# Designing a nanobody against a putative RNA methylase

The target is a putative RNA methylase from Peptostreptococcaceae, or possibly one domain of it: MITNINSKDNEKLKYTRALLKSKNRNKESKFIIEGYRIVMLALECMANLDYVFINEEFENKKEHVKLLEDLDKKNTKIYKTTNKNFKELVDTENTQGIIGVVSFKKKN

The starting nanobody, numbered sequentially along its chain: DVQLQASGGGSVQAGGSLRLSCVASQNISNIQAIGWYRQVPGSQRERVALIFLFAAFYAGSVEGRFTISRDNAKNSIYLQMNNLKPEDSAVYYCRALDDGDYWGQGTQVTVSS

Predicted structure:
Amino acid sequence: MITNINSKDNEKLKYTRALLKSKNRNKESKFIIEGYRIVMLALECMANLDYVFINEEFENKKEHVKLLEDLDKKNTKIYKTTNKNFKELVDTENTQGIIGVVSFKKKN
Amino acid sequence: DVQLQASGGGSVQAGGSLRLSCVASQNISNIQAIGWYRQVPGSQRERVALIFLFAAFYAGSVEGRFTISRDNAKNSIYLQMNNLKPEDSAVYYCRALDDGDYWGQGTQVTVSS
């Protein structure tokens, strides 16, 4: 299930934006991963993938929709936001329209 | 853009050890995923060991026997392979995945019984 988040003041969006700073990543023990293939790899490796953000255009490709179905089957939260808000979550000029937030913890 | 050169393959008897090296043409400290895959003729490449955001992940068949490591100062990753078995025989490829998807040419590992 995809949850739409359009306000730049939304708490999930603000939290994710804060993870762009290494201090907050270290404090939260979380990382941001970017890209379709890298998110797919995280799912395959059963990394602790907490949630993903997608932009408005991510669903335009069939392979992207397949990844979203696979994420949903694993109960990974999927948030969709505007292209403008999404651009503030990435460091690249030519985003693939998806990022993931991964927890740093090992399984006991 | 990123060129990967794998080396360290060879022939060894079962129970032996080999160490693979992969040298990148560029700085690898920020690459999101980097590691080793292997392929036998007629099969798809399979993931062997991967460094993903400072955590190492291993295929079940090699866990406890193989160790992946990274030396960012040398732009290199390594695969230490201990207690080798005939089923470990394959061409081993290093891979770097970031904005692009880059593969080395591979190095042959042959384990005889």

Every structure and outcome here comes from computation, and no affinity has been measured.

## CDR2 and the target's hydrophobic surface

What happens when p.Phe52Leu puts a smaller side chain in the binder's CDR2? The design is predicted to bind far better and becomes the parent sequence. Phe52 touches the target's Ile33, Ile38, Ala42 and Ala47. Leucine keeps only Ile33 and Ala42, but binder Ala55 now reaches target Phe31. Removing the rigid ring may let the loop settle more comfortably.

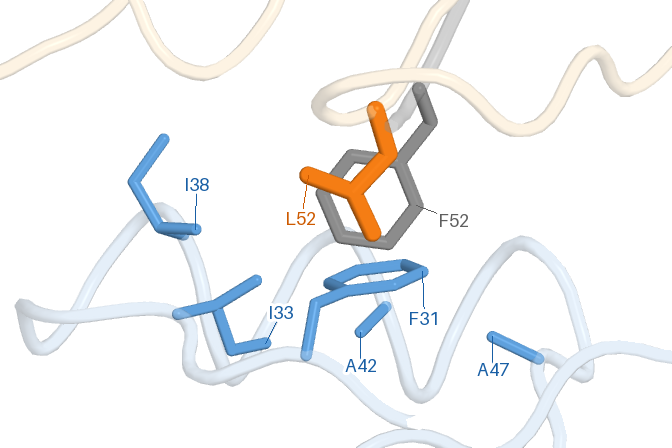
The p.Phe52Leu swap near target Ile33, Ile38, Ala42 and Ala47, with the old side chain gray, the new one orange and target residues blue. In every panel, a dashed line is a polar contact in that particular model; the description keeps to bonds found in a majority of the models.

How does p.Phe54Pro fare, two positions along? It comes out behind in the prediction. Proline keeps target Phe31 and adds Phe104, yet binder Leu53 loses its hold on target Phe31 and Ile33. Proline's constrained backbone may pull its neighbor out of place.

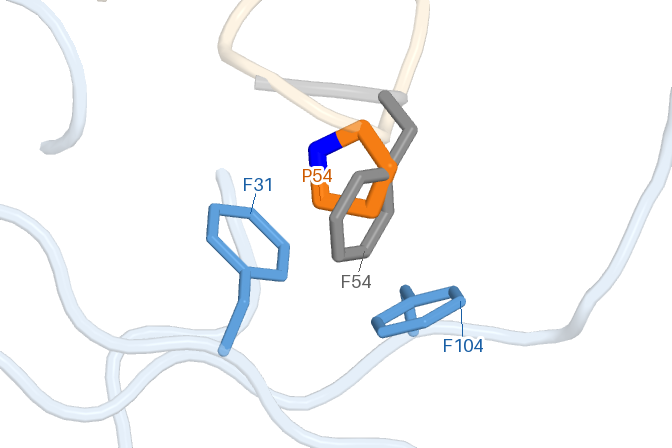
The p.Phe54Pro swap beside target Phe31 and Phe104.

Does p.Leu50Met, at the start of CDR2, make a difference? Predicted binding is about the same, so leucine stays. Both side chains rest against Leu41 and Cys45 on a target helix, although binder Ala55 slips off target Phe31. A flexible hydrophobic residue of similar size seems an adequate substitute.

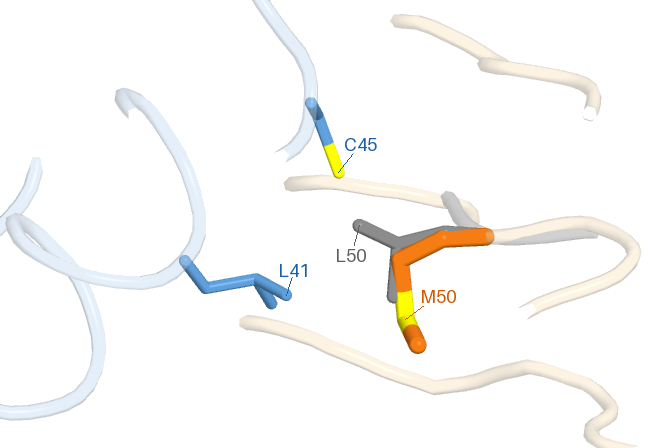
The p.Leu50Met swap beside target Leu41 and Cys45.

And p.Leu50Trp at the same spot? By the model, this design is far less likely to bind. Tryptophan still meets target Leu41 and Cys45, but the nanobody shifts. Despite new contacts elsewhere, binder Gln32 loses its hydrogen bond to the backbone of target Glu34, and the salt bridge from the binder's framework Arg47 to target Glu44 breaks. The large indole probably cannot fit without displacing them.

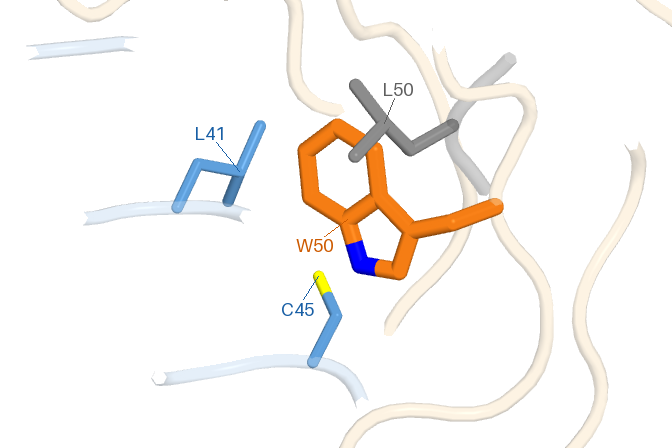
The p.Leu50Trp swap beside target Leu41 and Cys45.

## CDR1, CDR3 and the two sides of CDR2

What does p.Gln32Tyr do in CDR1? It is expected to hurt a great deal. Glutamine hydrogen-bonds to the backbone of target Glu34 and lies against that residue and Ile38. Tyrosine retains only Ile38, and the bridge from binder Arg47 to target Glu44 also goes. The ring apparently cannot replace a well-placed amide.

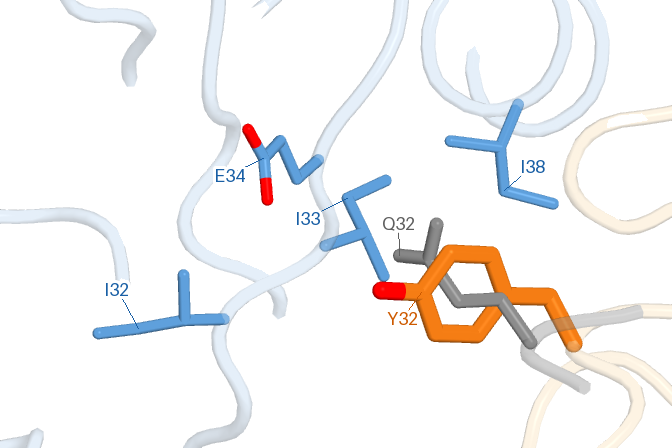
The p.Gln32Tyr swap near target Glu34 and Ile38.

What about reversing a charge in CDR3 with p.Arg95Glu? The variant is predicted to bind worse. Arginine has no steady contact in the parent sequence, whereas glutamate forms a salt bridge with target Arg37. However, binder Arg47, Leu50 and Ala55 lose their packing on target Cys45, Leu41 and Phe31, respectively. The new charge pair may not repay that loss.

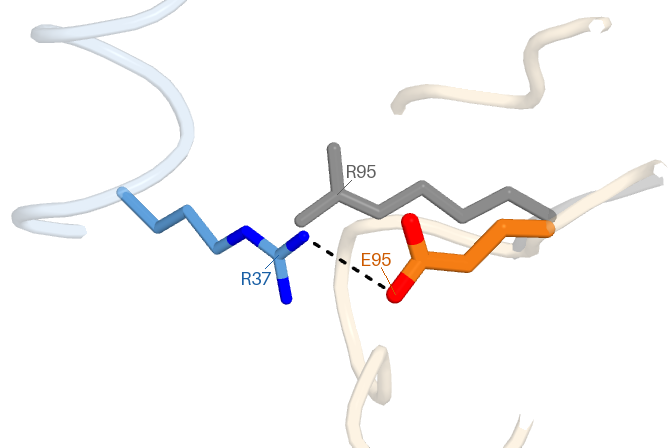
The p.Arg95Glu swap beside target Arg37.

Where does p.Leu50Trp + p.Ala55Tyr, with two new rings in CDR2, leave the design? It falls far behind in the prediction. Tyr55 extends alanine's contact with target Phe31 to Phe104, but Trp50 keeps only target Cys45, the nanobody moves, and binder Gln32 loses its hydrogen bond. Since tryptophan alone is already costly, this step says little about tyrosine itself.

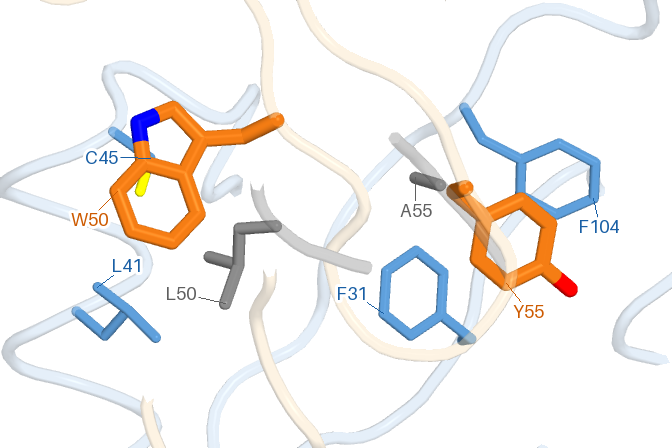
The p.Leu50Trp + p.Ala55Tyr swaps with target Phe31, Leu41, Cys45 and Phe104.

How does p.Leu53Thr + p.Arg95Pro, spanning CDR2 and CDR3, compare? The prediction is essentially level, and neither swap is kept. Threonine holds target Phe31 but gives up leucine's contact with Ile33, while proline, like arginine, has no lasting partner. Binder Leu97 gains a backbone hydrogen bond to target Arg37, and binder Asp98 replaces it against target Ile38. Gains and losses may cancel.

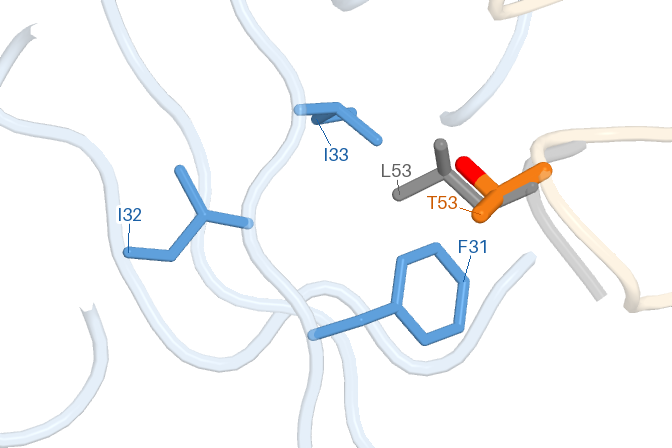
The p.Leu53Thr swap near target Phe31 and Ile33.

What follows from adding a charge to CDR2 with p.Leu52Arg? Predicted binding is far worse. Leucine sits against target Ile33 and Ala42, but with arginine the model finds no reliable placement for the nanobody. A long, charged side chain is probably hard to bury among these nonpolar residues.

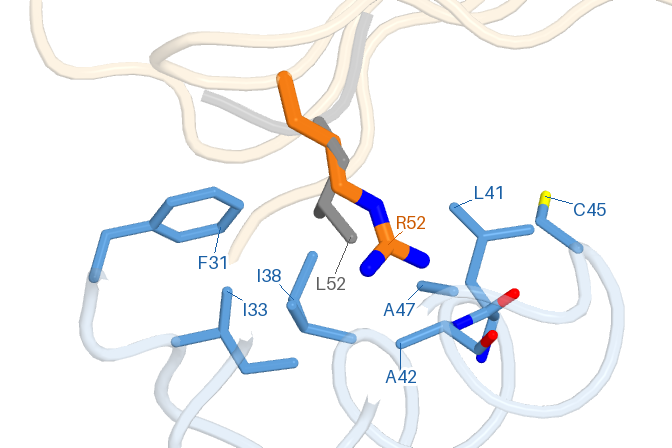
The p.Leu52Arg variant laid onto the parent sequence's pose, near target Ile33, Ile38 and Ala42.

How is a positive charge received farther along the loop, with p.Phe54Lys? The design comes out about even, and phenylalanine stays. Lysine touches target Phe31 just as the ring does. Its hydrocarbon stem may do the packing while its charge stays in water, which would make position 54 more exposed than 52.

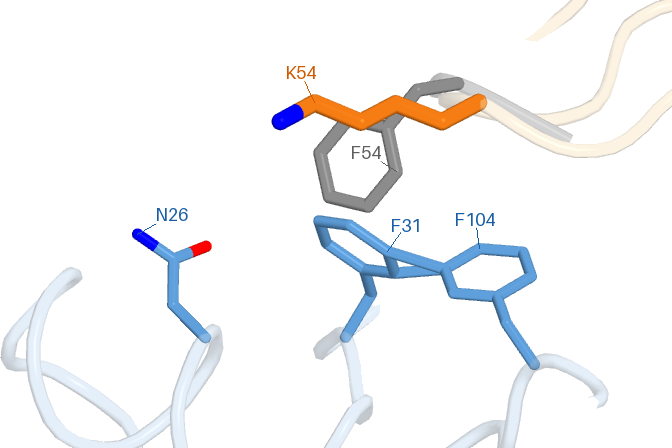
The p.Phe54Lys swap near target Asn26, Phe31 and Phe104.

Back in CDR1, what comes of p.Gln32Asn, which shortens the side chain by one carbon? The model makes binding far less likely. Glutamine reaches the backbone of target Glu34, whereas the asparagine variant has no dependable bound arrangement to inspect. Together with the tyrosine result, this suggests that both the amide and its reach matter.

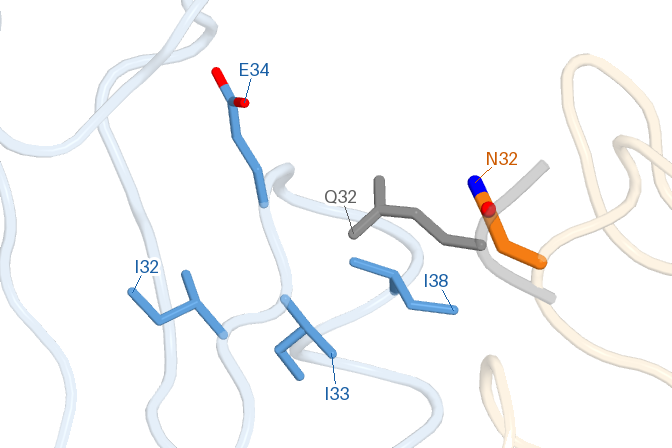
The p.Gln32Asn swap near target Glu34 and Ile38.

## The CDR2 turn and the target's Arg37

What is the effect of p.Leu53Pro in the CDR2 turn? It is expected to hurt. Proline keeps target Phe31 but trades Ile33 for Ile38. Its neighbors rearrange too: binder Leu52 leaves target Ile33, binder Phe54 moves onto it, and binder Ala55 leaves target Phe31. As at position 54, proline seems to distort the loop.

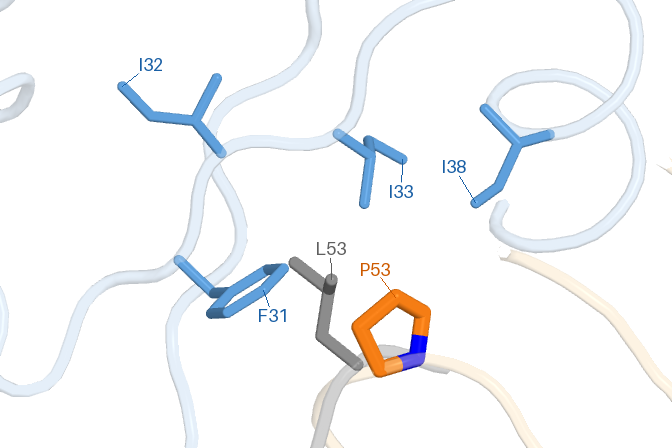
The p.Leu53Pro swap near target Phe31, Ile33 and Ile38.

Do two extra methyl groups in this turn, from p.Ala55Val, matter? The design is predicted to bind better and becomes the parent sequence. Alanine touches only target Phe31, while valine touches both Phe31 and Phe104. Its compact branch plausibly fills space beside the two rings without disturbing other contacts.

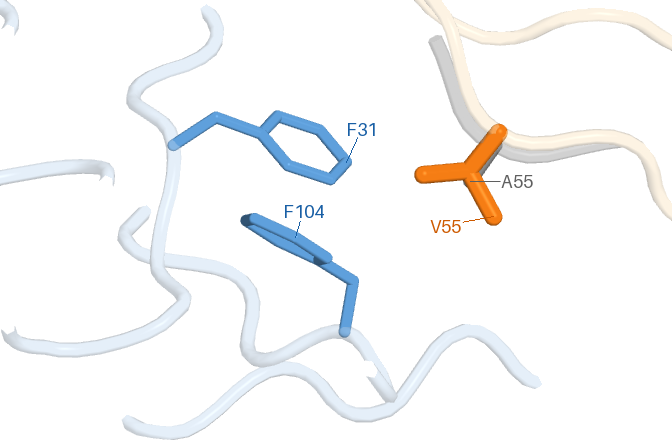
The p.Ala55Val swap beside target Phe31 and Phe104.

What does p.Gly100Asn bring to CDR3? The prediction hardly moves, so glycine remains. Glycine has no persistent contact, and asparagine only grazes target Arg37, probably too lightly to count.

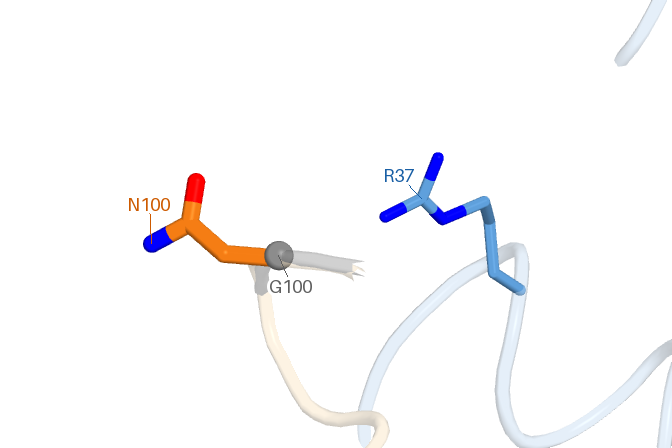
The p.Gly100Asn swap near target Arg37.

How does the CDR2 turn respond to p.Leu53Ile + p.Phe54Tyr? The pair comes out ahead in the prediction, and both swaps enter the parent sequence. Ile53 meets target Phe31 and Ile33, and Tyr54 meets target Phe31 and Phe104, the same partners as their predecessors. The contacts therefore do not explain the gain, and neither swap can be credited alone.

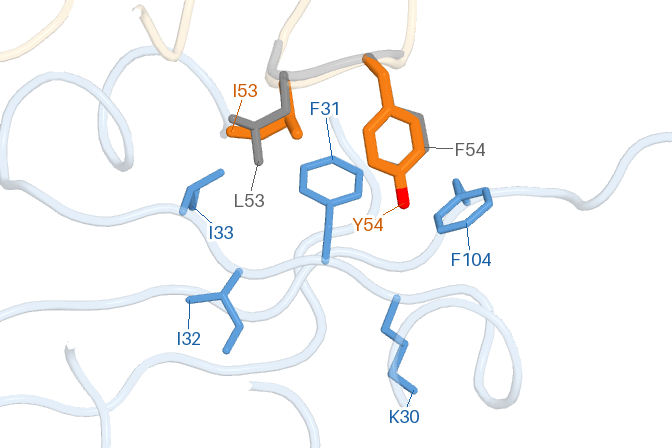
The p.Leu53Ile + p.Phe54Tyr swaps near target Phe31, Ile33 and Phe104.

Does an unbranched side chain, through p.Ile53Met, change matters? Predicted binding stays roughly where it is, and isoleucine is retained. Methionine keeps target Phe31 but loses Ile33, and binder Tyr54 loses target Phe104. Those two contacts appear dispensable here.

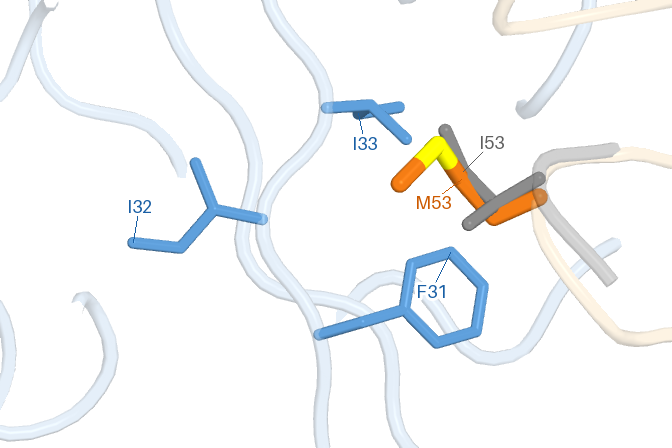
The p.Ile53Met swap near target Phe31 and Ile33.

And what of p.Ala56Thr, just past the turn? The swap is expected to help and is carried forward. Neither alanine nor threonine makes steady contact with the target. Elsewhere, binder Asp101 gains a salt bridge with target Arg37, while binder Arg47 loses a hydrogen bond to the backbone of target Glu44, and binder Leu50 and Leu52 leave target Cys45 and Phe31, respectively. The effect is presumably indirect, and the contacts do not establish its cause.

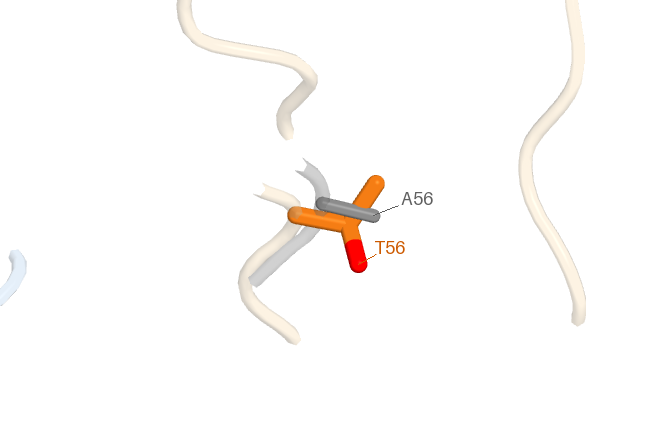
The p.Ala56Thr swap, with no target residue close enough to be drawn.

## What this target wants from a binder

The best design carries p.Phe52Leu + p.Leu53Ile + p.Phe54Tyr + p.Ala55Val + p.Ala56Thr. It has a confidently modelled interface and is predicted to bind far better than the starting nanobody.

Its sequence is: DVQLQASGGGSVQAGGSLRLSCVASQNISNIQAIGWYRQVPGSQRERVALILIYVTFYAGSVEGRFTISRDNAKNSIYLQMNNLKPEDSAVYYCRALDDGDYWGQGTQVTVSS

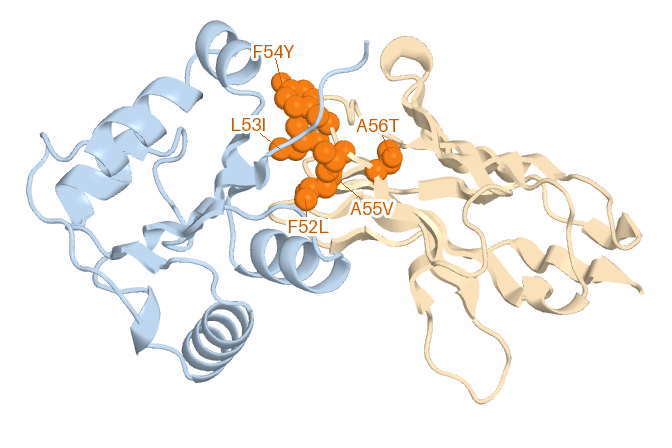
The whole final complex, with the target pale blue, the binder pale orange and side chains that differ from the start as orange spheres.

The predictions favor a CDR2 whose hydrophobic side chains are sized to fit. Binder position 50 takes leucine or methionine against target Leu41, and position 52 prefers leucine against target Ile33 and Ala42. Binder Ile53, Tyr54 and Val55 gather around target Phe31, the latter two also reaching Phe104. Positions 53 and 54 allow some variety, and threonine is favored over alanine at 56. Binder Phe57 and Leu97, never varied, cover the target's Cys45 and Ala47 and its Arg37 and Ile38, respectively.

Among polar contacts, the predictions strongly favor keeping binder Gln32, with its hydrogen bond to the backbone of target Glu34. The best design also pairs binder Arg47 with target Glu44 and binder Asp101 with target Arg37, though neither binder residue is tested directly.

In the binder, the predictions argue against tryptophan at 50, arginine at 52, proline at 53 or 54, tyrosine or asparagine at 32, and glutamate at 95. Across these steps, they tend to reward modest changes that preserve the existing fit over new contacts that disturb it.